Minibinder design against a DUF4398 domain-containing protein

The target is a DUF4398 domain-containing protein from Candidatus Schekmanbacteria.

Target sequence: MERLKMKNTKLPDYKEKQRLVFMSQVSGETLAEYGDNCFAKGRYDDAVDFYEKASNKTGLKKIADLAVEEGDLFLYKKVFRFLGEEQISPETANRIGARAFDLGKYSFAKKAFEIAGNEDMINKISINTEGENFVKA

Starting binder: RRRRRREYIELIFLIIIVIIMVRKIIKAMRRGNPRSAYNPIYYARDIVERKFYESDEEARRILNYLRHRLDPLSSRIRRLRRRQ

Folding the sequences together gives this model.
């Protein structure tokens, strides 16, 4: 019969991702390749799903590092459990918060600082955002 | 049986909430106000992911579709965080 050689087989569309995530017969090696290709294209959420299914801690760690560098709290929350963490440490939460703050992503920064218990930065963000929209009462 | 009916009703409400959040995100992007999109995108993603891990296979397929709808918006919002 035929050999199906799908062009771009390692960068899945929605239907292919849905099938791959729910099928236990796909090798971890193949899943990790899908993860790598998604990562290269900036599809980090997809990459997490593939790396998680593959049990590829190296890939998950790579995404965790990127999440800190980009101040992306949600992306970090998606991966930290699979790296053996029971909860996000205050130190890591402060690093994510500080980076998000520098990038102007104040909602992400505030939520990260709440996890860290950094009340000074929470207050600083609240004053800055309210001050921009605040008319003197 | 009452438990399963309640679970389906809950899933429908979550879908509606996510649709509302997606509309808020799109509206914020049209207006060029990325601050308005940060909370809806965070909330929508958190709801979907939390429910995903609590759910059976059928519900996970629906929730995975919502992930597919949210992920491109997350990428666009990530780019909008910069002063360009």
């Amino acid at each position: 019969m035929e050999r199906l050689k799908m062009k771009n087989t390692k960068l899945p569309d929605y239907k292919e991702k849905q099938r791959l995530v729910f099928m236990s017969q796909v090798s971890g090696e193949t899943l990790a390749e899908y993860g790598d290709n998604c990562f290269a294209k900036g599809r980090y959420d997809d990459a997490v799903d593939f790396y998680e299914k593959a049990s590829n801690k190296t890939g998950l760690k790579k995404i965790a590092d990127l999440a800190v560098e980009e101040g992306d709290l949600f992306l970090y929350k998606k991966v930290f459990r699979f790296l053996g963490e029971e909860q996000i440490s205050p130190e890591t939460a402060n690093r994510i918060g500080a980076r998000a703050f520098d990038l102007g992503k104040y909602s992400f920064a505030k939520k990260a600082f709440e996890i860290a218990g950094n009340e000074d930065m929470i207050n600083k963000i609240s004053i800055n955002t309210e001050g921009e929209n605040f008319v003197k009462a | 049986r009452r438990r399963r009916r309640r679970e389906y009703i809950e899933l429908i409400f979550l879908i509606i909430i996510v649709i509302i959040m997606v509309r808020k995100i799109i509206k914020a992007m049209r207006r060029g106000n990325p601050r308005s999109a940060y909370n809806p995108i965070y909330y929508a993603r958190d709801i979907v992911e939390r429910k995903f891990y609590e759910s059976d296979e059928e519900a996970r397929r629906i929730l995975n579709y919502l992930r597919h709808r949210l992920d491109p918006l997350s990428s666009r919002i990530r780019r909008l965080r910069r002063r360009q």

All structures and changes in binding described here are predictions from a computational model, not measurements.

Trial 1. The paired swaps P40Y and I41L, in the binder's second helix, outperform the starting design in silico. Neither original residue holds a steady contact with the target, nor does the new Y40, but L41 packs against target F108. The pose shifts: binder R35 now rests on target Y106, binder Y42 reaches target S107, and binder R61 makes a backbone hydrogen bond with target Y14, while binder R78 loses its salt bridge to target D72. Leucine may fit the aromatic surface better, and removing a proline may steady the helix, but the two effects cannot be separated. Both swaps are kept, and this design becomes the parent, the running best on which further swaps are made.

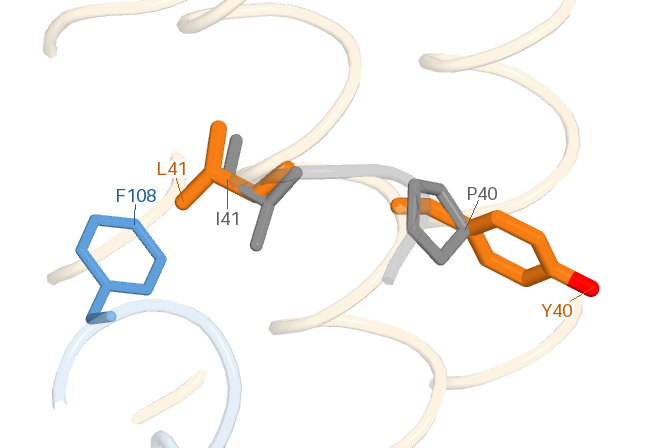
P40Y and I41L near target F108, with the old binder laid onto the new pose, old side chains in gray, new ones in orange and target residues in blue. Here and below, any dashes link polar atoms that lie close in one sampled model; the text follows the consensus of the predictions, so the two can differ.

Trial 2. H68L, in the third helix, underperforms the parent by a wide margin in silico. The histidine hydrogen-bonds to target D46, and with leucine in its place the model finds no reliable binding pose. Leucine has no hydrogen-bond donor in its side chain, so it probably leaves that carboxylate without a partner. The swap is dropped.

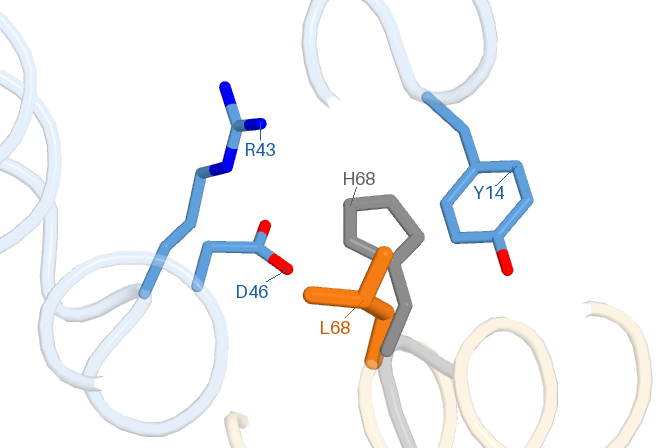
H68L beside target Y14, R43 and D46, with the variant laid onto the parent's pose.

Trial 3. With R45V in the second helix, the design badly underperforms in silico. Binder R45 forms a salt bridge with target D45 and lies against target F74, whereas the variant cannot be placed with confidence. Arginine offers a long stem for packing and a flat, charged tip, and the short, branched valine is unlikely to stand in for either. The parent keeps R45.

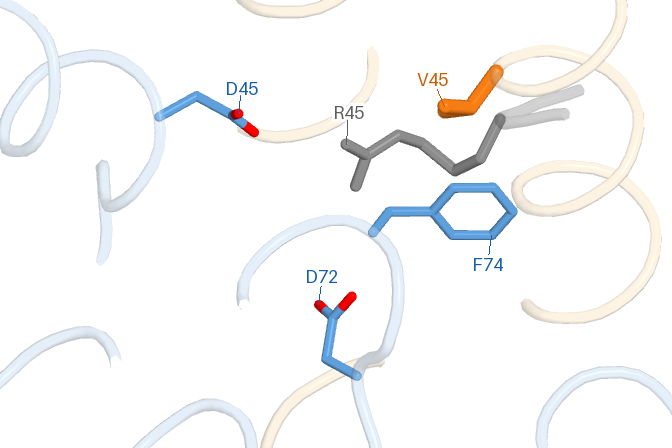
R45V with target D45, D72 and F74, the variant superposed on the parent's pose.

Trial 4. Together, E49N in the second helix and S74K in the third underperform heavily in silico. In the parent, binder E49 packs on target F74 and binder S74 hydrogen-bonds to target K105. No dependable pose remains after the swaps. Asparagine may be too short to reach the ring, and a lysine beside target K105 would bring like charges together. Either could be responsible, and neither swap is kept.

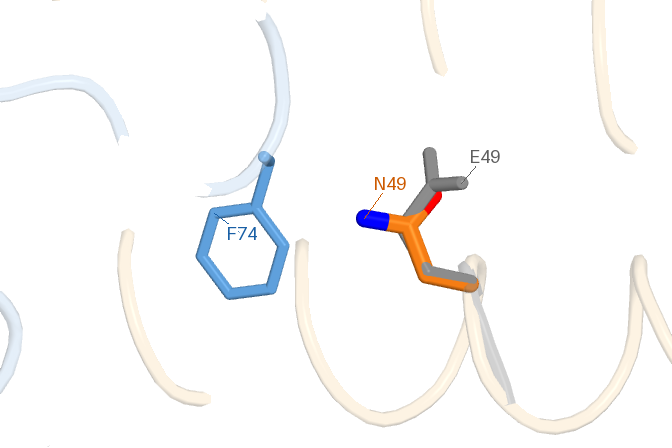
E49N next to target F74, with the variant overlaid on the parent's pose.

Trial 5. R45K strongly underperforms the parent in silico. Lysine preserves the positive charge that pairs with target D45 and has a flexible stem that could lie on target F74, yet the predicted complex becomes unreliable. Charge alone is apparently not enough. The reach of arginine, or the flat guanidinium group that can both stack and donate hydrogen bonds, may be what matters. The swap is rejected.

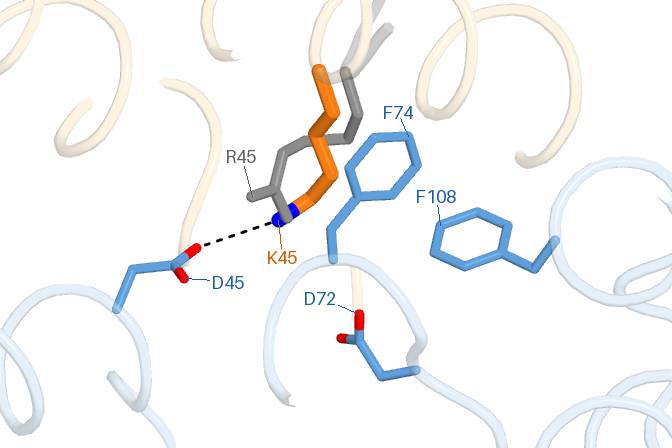
R45K among target D45, D72, F74 and F108.

Trial 6. Y38K, in the second helix, also underperforms by a large margin in silico. Binder Y38 packs against target K105, and the lysine variant has no well-defined pose. An aromatic ring is a good partner for a lysine's hydrocarbon stem and charged end, so the swap probably trades useful packing for repulsion. Y38 stays.

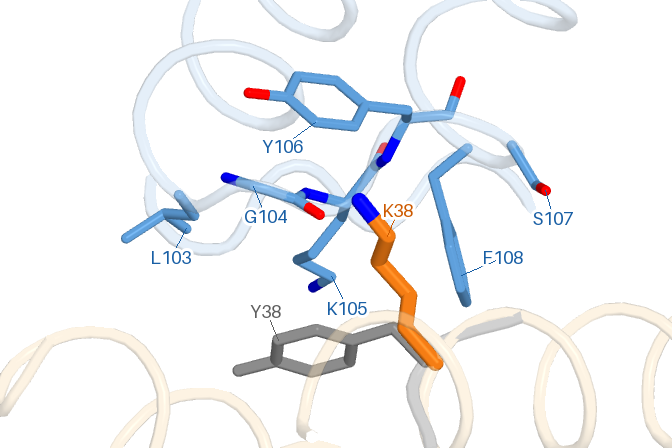
Y38K beside the target stretch from L103 to F108, with the variant laid onto the parent's pose.

Trial 7. The third-helix swap R78Q underperforms sharply in silico. Binder R78 makes a salt bridge with target E70, which neutral glutamine cannot form. However, the variant gives no trustworthy pose to inspect, so the contacts do not establish that losing this particular bridge is the cause. The parent is unchanged.

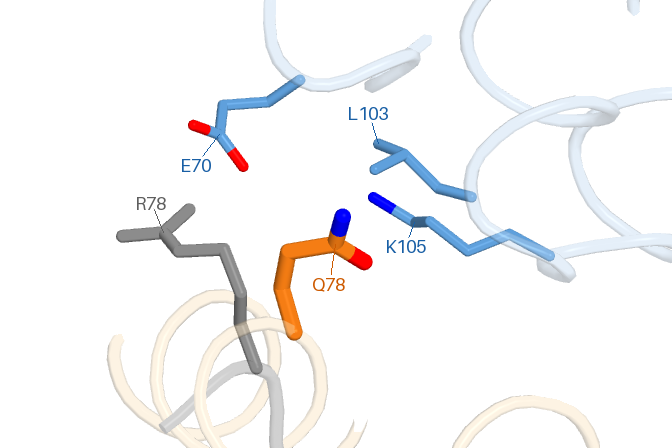
R78Q near target E70, L103 and K105, the variant superposed on the parent's pose.

Trial 8. Combining Y42F and R45L in the second helix gives a design that far underperforms the parent in silico. Binder Y42 packs against target F74, S107, F108 and K111, while binder R45 pairs with target D45 and shares the F74 ring. The double variant does not settle into a credible pose. The earlier losses at position 45 make R45L the likelier cause, although this trial alone cannot separate the swaps. The pair is discarded.

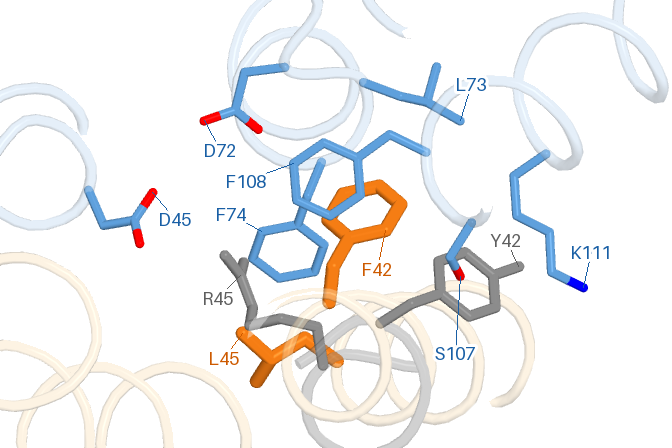
Y42F and R45L with target residues including D45, F74, S107, F108 and K111.

Trial 9. On its own, Y42F outperforms the parent in silico. Phenylalanine packs against the same target residues as tyrosine: F74, S107, F108 and K111. The contacts therefore do not explain the gain, though a site lined by aromatic rings may prefer not to bury a hydroxyl. The result also points to R45L as the harmful swap in trial 8. F42 is carried into the new parent.

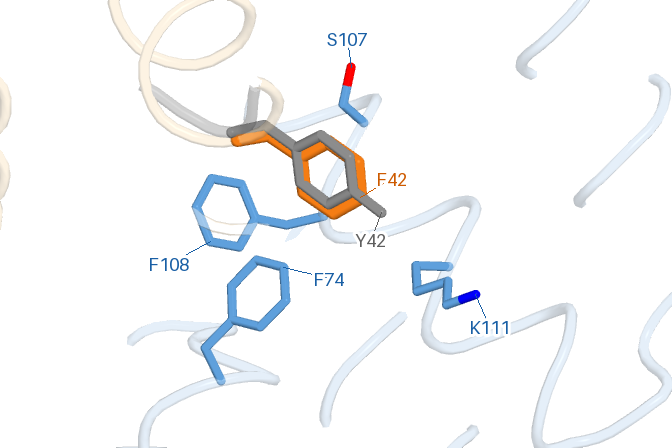
Y42F against target F74, S107, F108 and K111.

Trial 10. R35M, in the second helix, underperforms severely in silico. Binder R35 packs on target Y106 and E132 and forms a salt bridge with the latter, whereas methionine only grazes target G104. The pose shifts, and binder L41 leaves target F108, binder D46 leaves target F74, and binder H68 loses its hydrogen bond to target D46. New contacts appear, from binder D46 to target K77 and from binder R61 to target Q18 and F22, but evidently do not compensate. The arginine seems to help hold the whole binder in register, and it is retained.

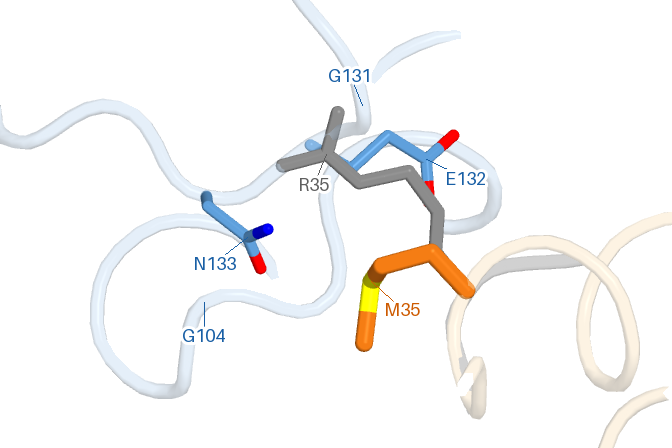
R35M near target G104, G131, E132 and N133, with the old binder laid onto the new pose.

Trial 11. S75I, in the third helix, performs about as well as the parent in silico. The serine only brushes target G42, while the larger isoleucine packs against target G42 and Y44. There is apparently room for a hydrophobic side chain here, but the added contact brings no clear predicted benefit. The parent keeps S75.

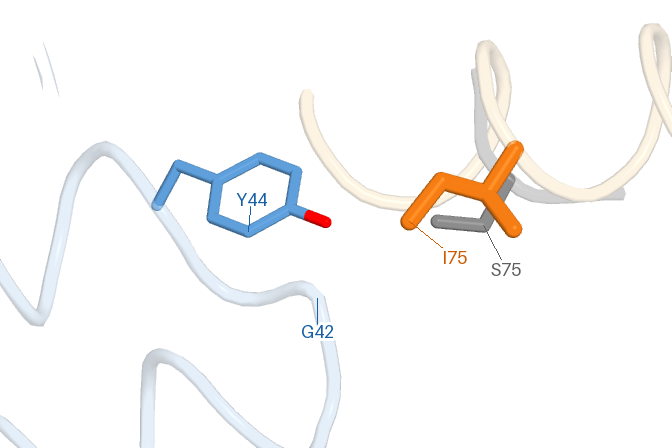
S75I beside target G42 and Y44.

Trial 12. R45Y underperforms by a wide margin in silico. In the current parent, binder R45 packs on target F74 without a steady salt bridge, and still a tyrosine in its place leaves the pose uncertain. Valine, lysine, leucine and tyrosine have all fared poorly, so hydrophobicity, charge and a flat ring each seem insufficient. Arginine's combination of length, shape and charge may be what suits this spot between an aromatic ring and acidic residues. R45 stays.

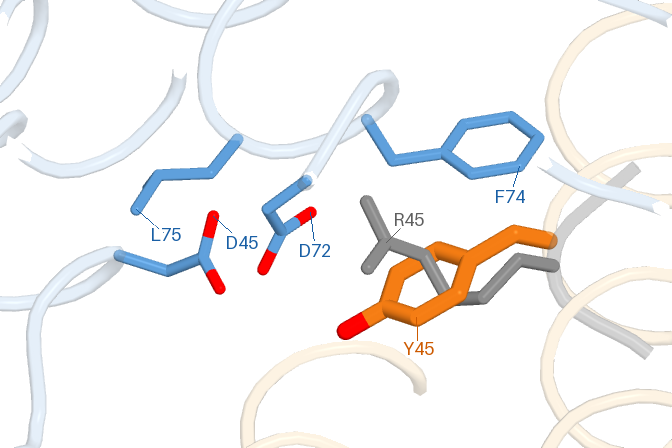
R45Y among target D45, D72, F74 and L75.

Trial 13. The third-helix swap D71S underperforms the parent in silico. Binder D71 hydrogen-bonds to the backbone of target Y44 and D45 and packs on target D45, while serine makes only a hydrogen bond to target D45. Elsewhere, binder S74 gains a hydrogen bond to target K105, and binder R81 slips off target L103. A carboxylate is well suited to capping exposed backbone NH groups at the start of a helix, which may explain why aspartate does better despite its acidic neighbors. The swap is not kept.

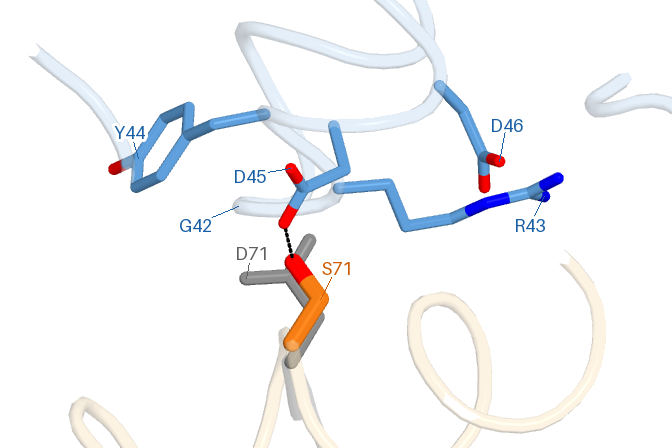
D71S beside target G42, R43, Y44, D45 and D46.

Trial 14. R78D reverses a charge in the third helix and outperforms the parent in silico. The arginine's salt bridge to target E70 gives way to one between the aspartate and target K105. Binder R81 now pairs with target E70 instead. Some like charges end up close together: binder D78 with target E70, binder R81 with target K105, and binder D71 with target D46. The likely gain is that D78 and R81 present opposite charges to a target patch that also carries both. Neutral glutamine could form a salt bridge with neither target residue, which may account for trial 7. D78 joins the parent.

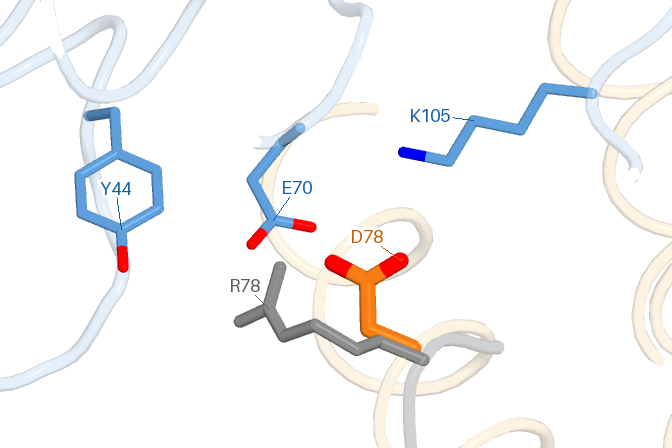
R78D with target Y44, E70 and K105.

Trial 15. H68W matches the parent in silico. Like histidine, tryptophan packs on target Y14 and hydrogen-bonds to target D46. It also reaches target D13 and R43, making a backbone hydrogen bond with the latter, and binder D71 and P72 gain a salt bridge and a packing contact, respectively, with target R43. These additions yield no clear predicted gain. Set beside H68L, the result suggests that the important feature is an aromatic ring with an NH donor. The parent retains H68.

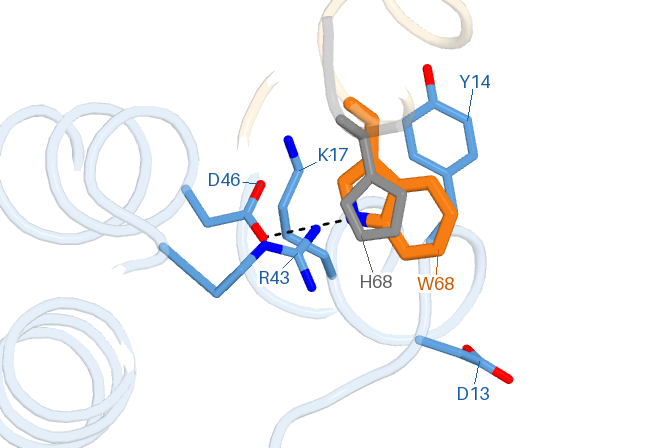
H68W among target D13, Y14, K17, R43 and D46.

Trial 16. Paired in the third helix, N64D and H68W underperform in silico. Binder N64 only skims target Y14, whereas D64 hydrogen-bonds to it. Binder W68 keeps the histidine's contacts and adds target D13, but lacks the hold on target R43 seen in trial 15. Binder Y65 loses its backbone hydrogen bond with target Y14, and binder D46 comes off target F74. Since H68W alone is neutral, N64D is the probable cause, perhaps because its new bond disturbs the arrangement around target Y14. Neither swap is adopted.

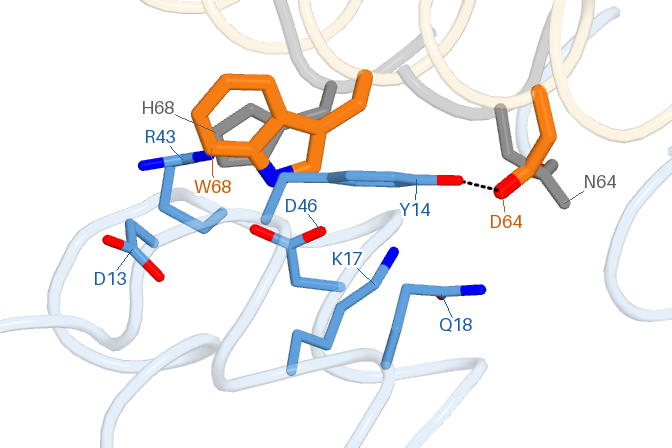
N64D and H68W near target D13, Y14, K17, Q18, R43 and D46.

Trial 17. S36K in the second helix, combined with H68W, comes out level with the parent in silico. Neither serine nor lysine at binder position 36 has a lasting contact with the target, and W68 makes the same contacts as in trial 15. Binder P72 again meets target R43, while binder D46 loses its packing on target F74 and binder R67 no longer sits near the like-charged target K78. Position 36 appears to tolerate the change because it lies outside the interface. The parent stands.

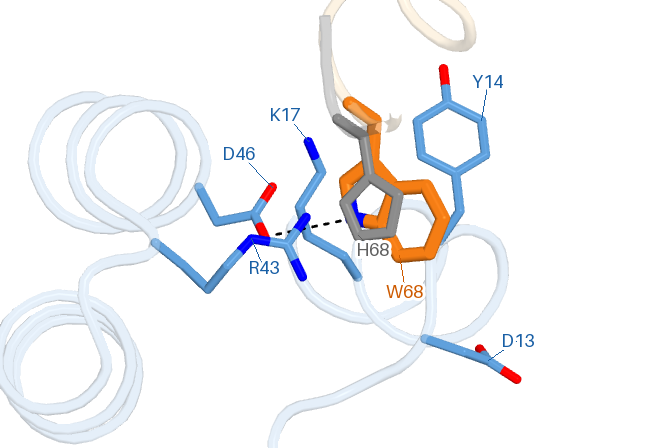
H68W with target D13, Y14, K17, R43 and D46.

Trial 18. The second-helix swaps L41K and E49D greatly underperform in silico. In the parent, binder L41 packs on target F108 and binder E49 on target F74, but the model cannot place the variant reliably. Lysine puts a charge where a hydrophobic side chain sat, and aspartate keeps glutamate's charge with less reach. Both trials that shorten E49 fare badly, but each includes another swap, so its role remains unproven. Both swaps are dropped.

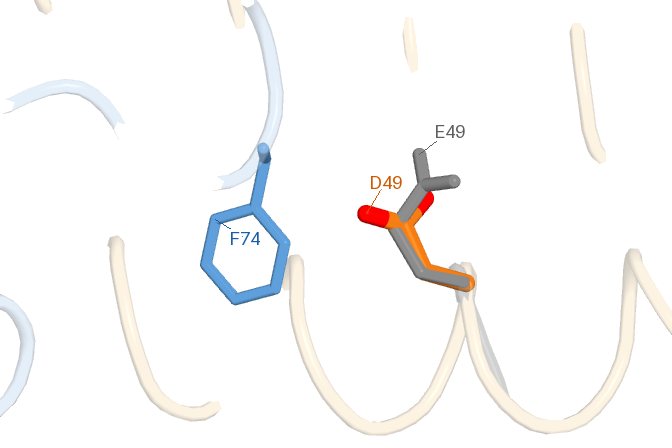
E49D next to target F74, with the variant overlaid on the parent's pose.

The best design overall is the one from trial 14, carrying P40Y, I41L, Y42F and R78D. It far outperforms the starting design in silico, and its interface is predicted with confidence.

Final binder: RRRRRREYIELIFLIIIVIIMVRKIIKAMRRGNPRSAYNYLFYARDIVERKFYESDEEARRILNYLRHRLDPLSSRIDRLRRRQ

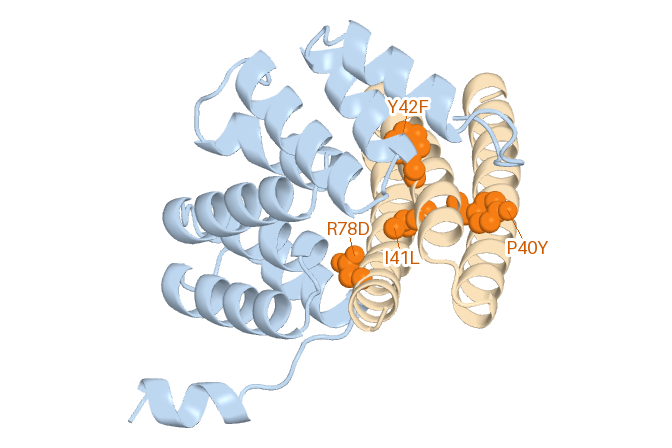
The whole final complex, with the target in pale blue, the binder in pale orange and side chains that differ from the start as orange spheres.

The predictions favor a binder whose second helix covers the target's aromatic patch at F74 and F108. Phenylalanine is preferred to tyrosine at binder position 42, with arginine at 45 alongside it. Binder L41 and E49 complete this packing, although neither is tested alone. Toward the start of that helix, the model favors an aromatic residue at 38 against target K105 and arginine at 35 against target Y106.

On the third helix, the predictions favor specific polar partners: histidine or tryptophan at 68 for target Y14 and D46, aspartate at 71 for the backbone of target Y44 and D45, and aspartate at 78 with arginine at 81 for target K105 and E70. Extra bulk at binder positions 68 and 75 is tolerated but not rewarded. The predictions argue against replacing binder R45, even with lysine, and against methionine at 35, lysine at 38, leucine at 68, serine at 71, glutamine at 78 and probably aspartate at 64.